# Fitting a minibinder to an archaeal 4VR domain

How can a small helical protein cover oily side chains, satisfy exposed backbone and accommodate nearby charges all at once? That is the problem at this site on the 4-vinyl reductase 4VR domain-containing protein of a Candidatus Bathyarchaeota archaeon.

Target sequence: MRAEPNPGARRAYTLLFLLISEIVEQLGTDGALEAIERAVEREAELLAGELQGSLSASNPLERGLEAYGELMGSIGARFEVVEREEEGFTIRVDYCPYYEALIDASIDCGYFLGGVCRNIVRPLLEAVLRKLDDRLRLEVEAVREAAEGVCILRLRLDSNT

Starting 63-residue binder: VSPEIRAEARRLAEDSVERAKRALREGGDETPRFFQPGSTDEEIDRSGRQFYEAYLRREERRQ

Backbone model:
Amino acid sequence: MRAEPNPGARRAYTLLFLLISEIVEQLGTDGALEAIERAVEREAELLAGELQGSLSASNPLERGLEAYGELMGSIGARFEVVEREEEGFTIRVDYCPYYEALIDASIDCGYFLGGVCRNIVRPLLEAVLRKLDDRLRLEVEAVREAAEGVCILRLRLDSNT
Amino acid sequence: VSPEIRAEARRLAEDSVERAKRALREGGDETPRFFQPGSTDEEIDRSGRQFYEAYLRREERRQ
């Protein structure tokens, strides 16, 4: 699959973020988070079910990376693994359709909808990964600070205690 | 990008920062609370600069 920009995905996410903004207005922060969490859980079940049969790696961390790549690749994101360690991978995201949709929605509503990655996107992606292996974690280490910057994510396998 | 687009980007970024800081201080505006990148003035100021730069980059790509 090509990793080119996907205008359809970006438009769908723009509508989604505008809709979430309206839901926050109506239900407040706690009500919106509860509704989002329930939707995220249902979507994660569907996506993980679609992915499990197509993943080729046996190592849980490699399977998580493969799943991440399938999810982000399908929407036209560009990313690279820039560090590989036994317990985790560091991922540099050069182009993110979610971020582009965040900007589109912010321009339309006249208010910066920051935090979309931490409050919506990261939880969704992590929820999918955790359906594949409950130890998987996806963390945002850095959000781009300038137009030519990148976002840094950490994909890791949690050591339960 | 044009001087008009830069002025608009600055205005939007400044308005967003002001609303977010007011929401932190007074607790009334749920949208800024939900979408805040963080809870400190410094984090909110940073988000304003991020918005400004991202807005300009997007406008350049649209031209």

All structures and binding effects here are model predictions, and experiments might show otherwise. Each round makes replacements in the current lead, the best binder so far, and is compared with it.

## The start of helix 2 and the face of helix 3

Q: Binder Glu30, in helix 2, touches target Gly28 and hydrogen-bonds to the side chain and backbone of target Thr29. What does Glu30Val do to binding?

A: It weakens predicted binding, so the starting design stays. The variant cannot be placed reliably on the target, but a likely cause is that valine's side chain cannot form hydrogen bonds.

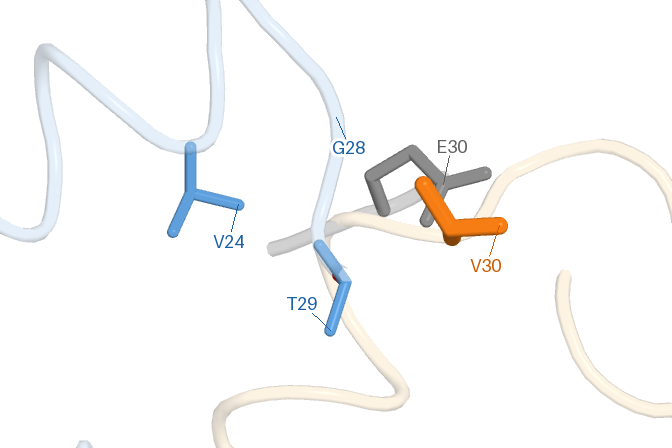
Glu30Val beside target Val24, Gly28 and Thr29, with the old side chain gray, the new one orange and target residues blue. Only one of the repeated predictions is pictured each time, with dashes for its possible hydrogen bonds; the description keeps to bonds found in a majority of the models.

Q: Binder Arg58, in helix 3, touches target Ile107, forms a salt bridge with target Asp104 and lies near the like charge of target Arg10. Would Arg58Lys bind better or worse than the current lead?

A: About the same, by prediction, and it is not kept. Lysine retains only the Ile107 contact, suggesting that the salt bridge brings little net benefit, although contacts also shift elsewhere.

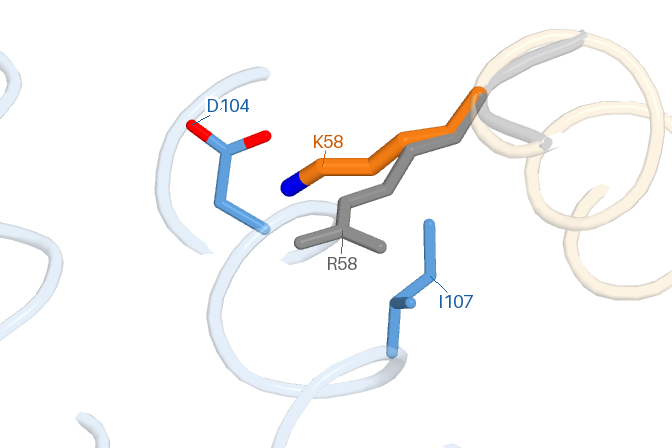
Arg58Lys near target Asp104 and Ile107, with the old binder laid onto the new pose.

Q: Binder Arg61, further along helix 3, has no lasting contact with the target. After Arg61Val, does the binder hold on more or less avidly?

A: Apparently neither; modelled binding looks unchanged, and arginine stays. Valine also finds no steady partner, which probably explains the indifference.

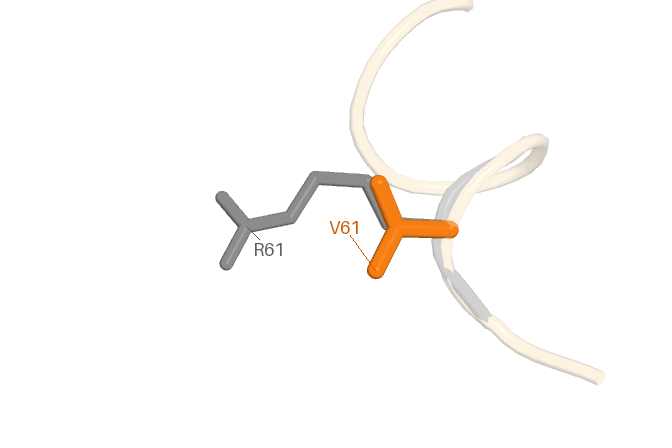
Arg61Val, with the old binder laid onto the new pose and no target residue close enough to draw.

Q: Binder Phe51, in helix 3, rests against target Ser106 and Phe112. Does binding go down after Phe51Ser?

A: Yes, predicted binding falls sharply, and phenylalanine stays. No dependable bound structure emerges. A small polar serine presumably cannot replace the broad nonpolar surface that the ring presents to target Phe112.

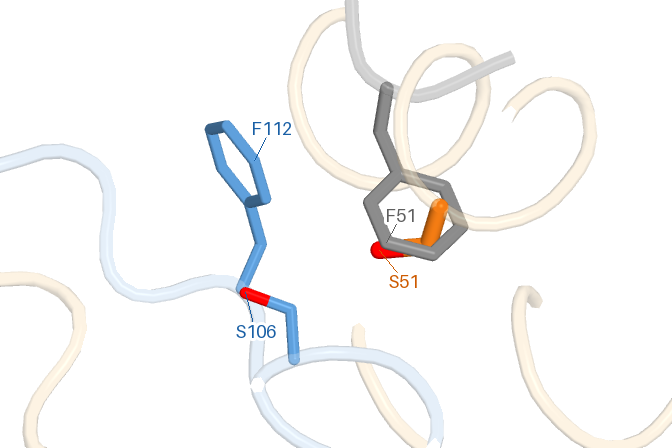
Phe51Ser beside target Ser106 and Phe112.

Q: Binder Arg58 still sits by target Arg10, Asp104 and Ile107. Would Arg58Phe count as an affinity-maturing change?

A: Yes, computed affinity improves, and this becomes the current lead. Phenylalanine lies against target Ile107, giving up both the salt bridge and the nearby like charge. A nonpolar ring plausibly suits isoleucine better than either arginine or lysine does.

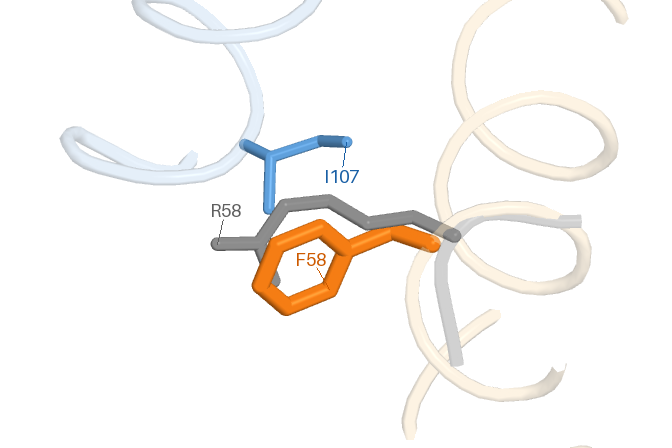
Arg58Phe beside target Ile107, with the old binder laid onto the new pose.

## The aromatic contacts and their neighbours

Q: Binder Phe35, in helix 2, nestles among target Ile20, Ser21, Leu113, Gly114 and Val116, and its backbone hydrogen-bonds to that of target Gly115. Does Phe35Tyr favour or disfavour binding?

A: It strongly disfavours predicted binding and is dropped. The variant's placement is uncertain, but this largely nonpolar pocket may lack room or a suitable partner for the added hydroxyl.

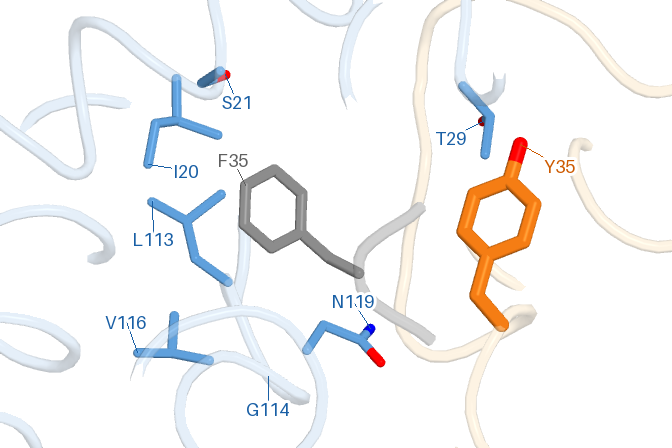
Phe35Tyr laid onto the earlier design's pose, among target residues including Ile20, Ser21, Leu113 and Val116.

Q: Binder Arg33, in helix 2, touches target Thr29 and pairs with target Asp30, while binder Phe51 now contacts target Ser106, Ile107, Gly110, Tyr111 and Phe112. What does Arg33Glu/Phe51Glu do to binding?

A: It greatly weakens modelled binding, and neither replacement is kept. No trustworthy complex results. Binder Glu33 might repel target Asp30, and binder Glu51 would push charge against a mostly nonpolar patch. The earlier serine result suggests that losing the ring could suffice, but this round cannot divide the blame.

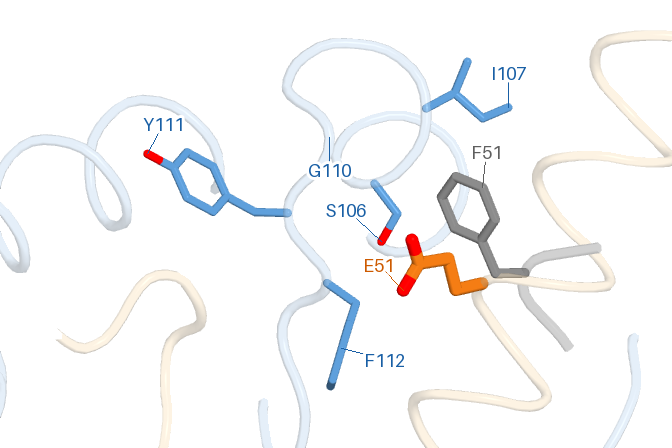
Phe51Glu beside target Ser106, Ile107, Gly110, Tyr111 and Phe112.

Q: Binder Gln50, in helix 3, lies against target Phe112 and Glu145. Would Gln50Tyr bind better or worse than the current lead?

A: Far worse, by prediction, so it is set aside. There is no reliable geometry to inspect, though a rigid ring may be too bulky between these target loops.

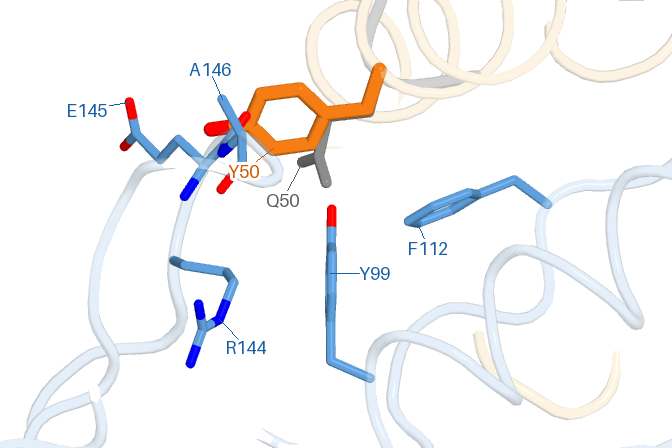
Gln50Tyr laid onto the earlier design's pose, near target Tyr99, Phe112, Arg144, Glu145 and Ala146.

## Helix 2 and the following loop

Q: Binder Pro37, in the loop, makes no consistent target contact at this stage. After Pro37Asn, is binding more or less avid?

A: Predicted binding looks unchanged, and proline stays. Asparagine reaches target Gly114 and hydrogen-bonds to target Arg118. Such a bond may do little more than replace bonds to water, so an extra contact need not be a gain.

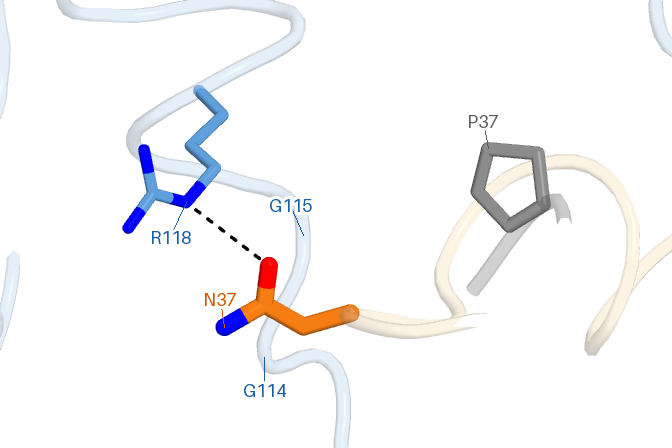
Pro37Asn near target Gly114, Gly115 and Arg118, with the old binder laid onto the new pose.

Q: Binder Pro32, in helix 2, leans on target Tyr111. Does binding go down after Pro32Ala?

A: No, computed binding goes up, and the variant becomes the current lead. Alanine only grazes Tyr111, and binder Arg19 loses a salt bridge to target Glu25. However, the backbone of binder Phe34 gains a hydrogen bond to target Thr29, and binder Gln50 reaches target Ala146. Removing proline's constraint may let helix 2 settle more comfortably.

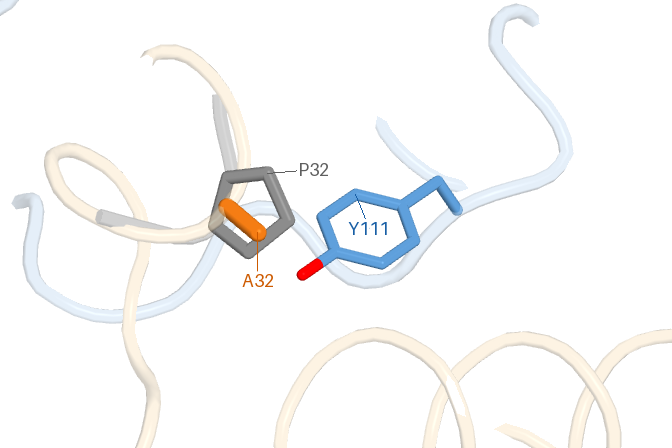
Pro32Ala beside target Tyr111.

Q: Binder Gln36, in the loop, hydrogen-bonds through its backbone to target Arg118. Would Gln36Phe mature affinity?

A: No, it severely erodes predicted affinity and is discarded. The ring meets target Tyr111, and the Arg118 bond disappears. So do the backbone bonds from binder Phe34 to target Thr29 and from binder Phe35 to target Gly114. Accommodating the ring seems to pull this whole stretch out of position.

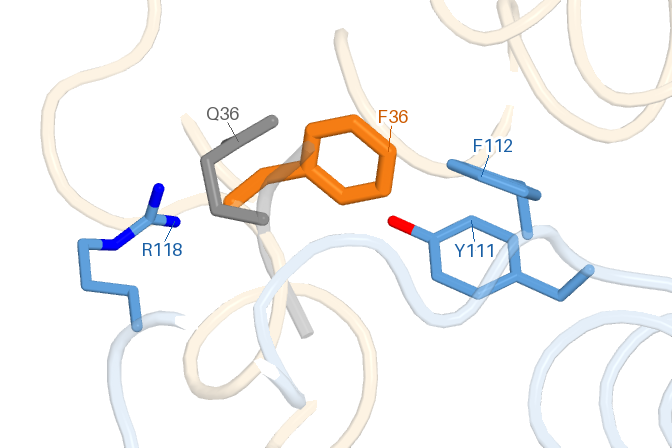
Gln36Phe near target Tyr111, Phe112 and Arg118.

Q: Binder Phe35 occupies its pocket with a backbone bond to target Gly114, while binder Arg57, in helix 3, brushes target Ala147 and Glu148. Does Phe35Trp/Arg57Tyr favour or disfavour binding?

A: The pair disfavours modelled binding and is not kept. Tyrosine settles on target Ala147 and Glu148. Tryptophan reaches target Phe17, Tyr111 and Ile120 and hydrogen-bonds to target Ser21, but the backbone bonds to target Gly114 and Thr29 vanish. Its bulk may displace helix 2, although neither replacement is tested alone.

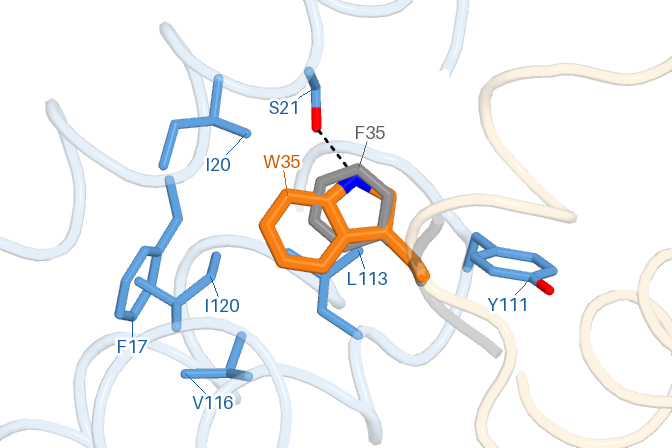
Phe35Trp among target Phe17, Ile20, Ser21, Tyr111, Leu113, Val116 and Ile120.

## On and around the target's Tyr111 loop

Q: Binder Ser16, in helix 1, touches target Tyr111 and hydrogen-bonds to the backbone of target Phe112. Binder Gln50 hydrogen-bonds to the target's Tyr99 and Arg144 backbone and touches its Glu145 and Ala146. What does Ser16Asn/Gln50Ile do to binding?

A: It strengthens predicted binding, and both replacements enter the current lead. Asparagine bonds to the backbone of target Gly110 as well as Phe112, while isoleucine gives up the polar bonds and rests on target Ala146. The amide's longer reach could help, as could a compact nonpolar side chain at binder position 50, but their contributions cannot be separated.

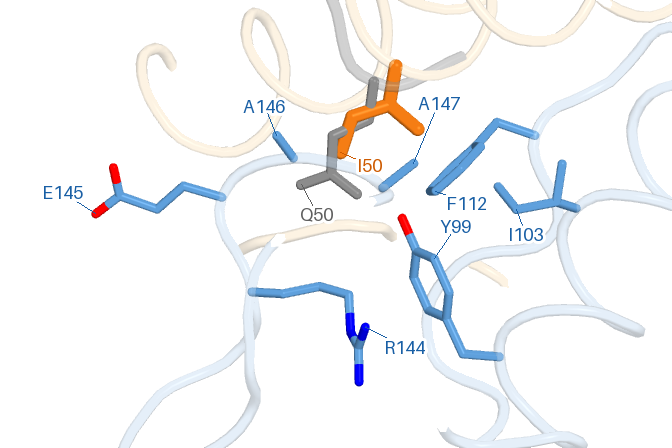
Gln50Ile among target residues including Tyr99, Phe112, Arg144, Glu145 and Ala146.

Q: Binder Leu12, in helix 1, now only skims target Gly110. Would Leu12Phe bind better or worse than the current lead?

A: Much worse, as computed, so leucine stays. The ring covers target Gly110 and Tyr111, while binder Phe51 loses Gly110 and meets target Ile103. The newcomer may crowd an important neighbour out of place.

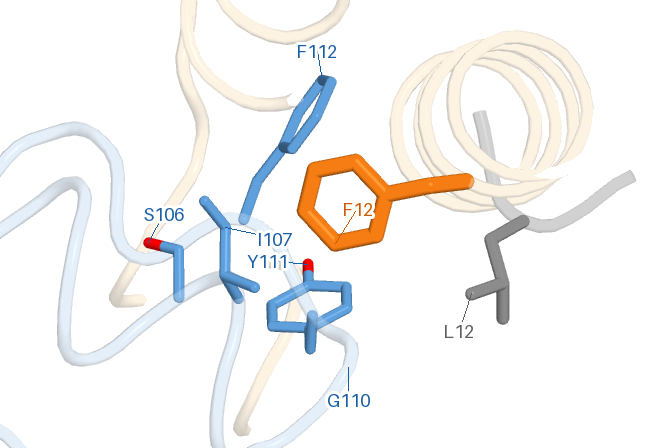
Leu12Phe near target Ser106, Ile107, Gly110, Tyr111 and Phe112.

Q: Binder Asn16 touches target Tyr111 and bonds to the target backbone on either side of it. After Asn16Phe, is binding more or less avid?

A: Far less avid, the prediction says, and asparagine stays. Phenylalanine contacts target Tyr111 and Phe112 but cannot supply the hydrogen bonds. This exposed backbone appears to need a polar partner, which both serine and asparagine provide.

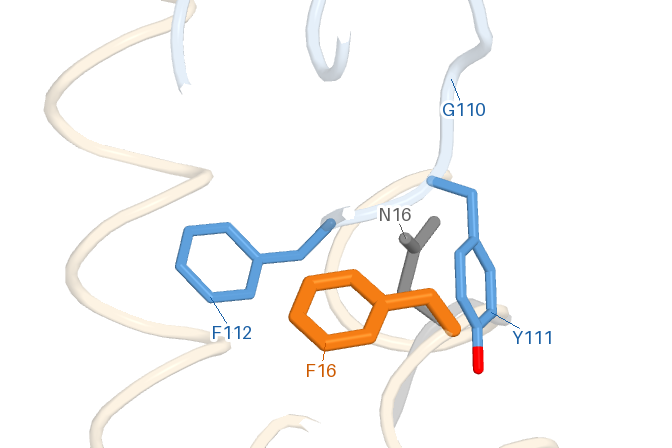
Asn16Phe beside target Gly110, Tyr111 and Phe112.

Q: Binder Tyr55, in helix 3, makes only glancing contact with target Ile107. Does binding go down after Tyr55Ala?

A: Yes, modelled binding drops steeply, and tyrosine is retained. Alanine makes the same faint contact, so the interface does not explain the loss. The ring may support the binder's own fold.

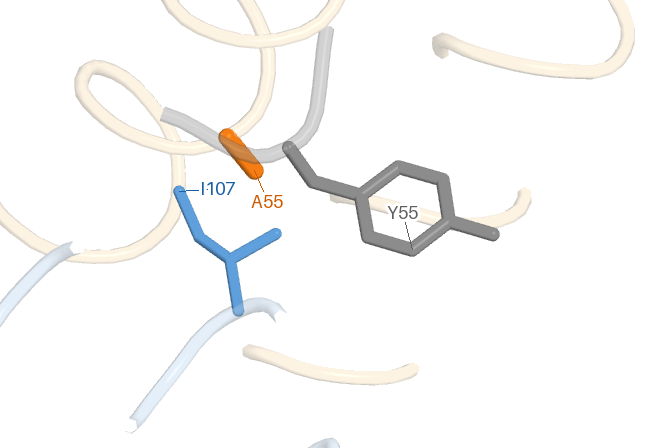
Tyr55Ala beside target Ile107.

Q: Binder Phe35 still contacts target Ile20, Ser21, Leu113, Gly114 and Val116, bonding backbone to backbone with Gly114. Would Phe35Met be an affinity-maturing change?

A: Yes, predicted affinity rises, and methionine joins the current lead. It touches target Ser21, Tyr111, Leu113 and Val116, and its backbone bonds to target Gly115 as well as Gly114. A flexible nonpolar chain may fill the pocket while letting the backbones align better than the aromatic rings allow.

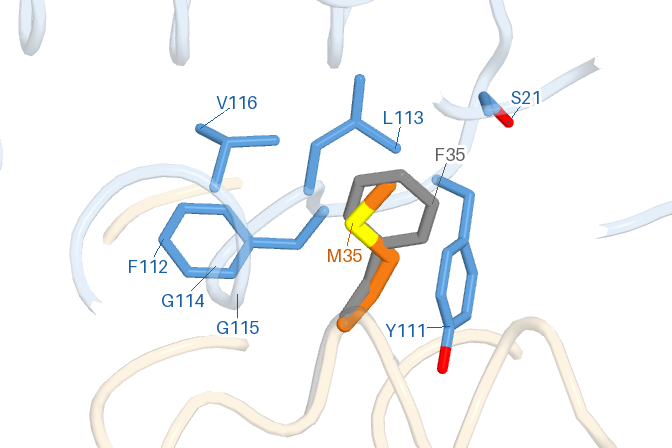
Phe35Met among target residues including Ser21, Tyr111, Leu113, Gly114, Gly115 and Val116.

Q: Binder Ala20, in helix 1, just reaches target Tyr111. Does Ala20Val favour or disfavour binding?

A: It heavily disfavours computed binding, and alanine stays. Valine touches Tyr111 just as lightly, but binder Phe34 loses its backbone bond to target Thr29 and binder Pro37 leaves target Phe112. Valine is bulkier and less suited to a helix, so it may disturb the binder's shape.

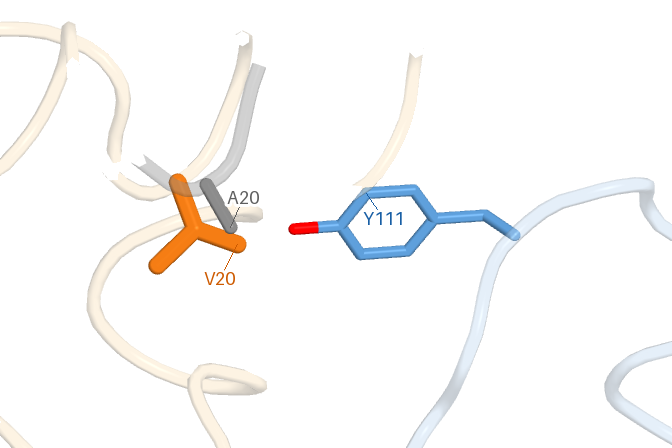
Ala20Val beside target Tyr111.

## The whole interface

The best design carries Ser16Asn/Pro32Ala/Phe35Met/Gln50Ile/Arg58Phe. It is predicted to bind far better than the starting design, with a confidently modelled interface.

Final sequence: VSPEIRAEARRLAEDNVERAKRALREGGDETARFMQPGSTDEEIDRSGRIFYEAYLRFEERRQ

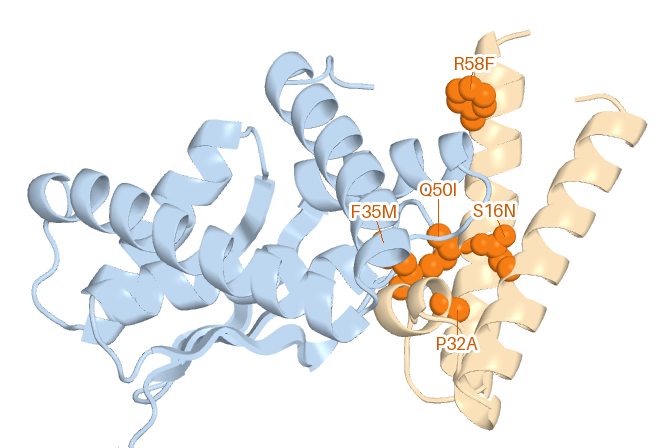
The whole final complex, with the target pale blue, the binder pale orange and side chains that differ from the start as orange spheres.

The predictions favour a binder that combines nonpolar packing with well-aligned backbone hydrogen bonds. In helix 2, that means flexible Met35 beside Phe34, which is never varied but covers target Ile20, Val24, Leu33 and Ile36. They also favour hydrogen-bonding Glu30, small Ala32 and Gln36 in the binder's adjoining loop.

In binder helix 1, they favour a small polar side chain at position 16 to meet the target's loop backbone. In helix 3, they favour aromatic Phe51 against target Phe112, nonpolar Phe58 against target Ile107, and keeping Tyr55. Binder Ile50 is supported only in combination with Asn16.

They argue against added bulk at binder positions 12 and 20, aromatic rings at 16, 36 and 50, rings larger than phenylalanine at 35, and small polar or charged residues at 51. A new contact appears to be a poor trade when it costs the backbone hydrogen bonds around helix 2.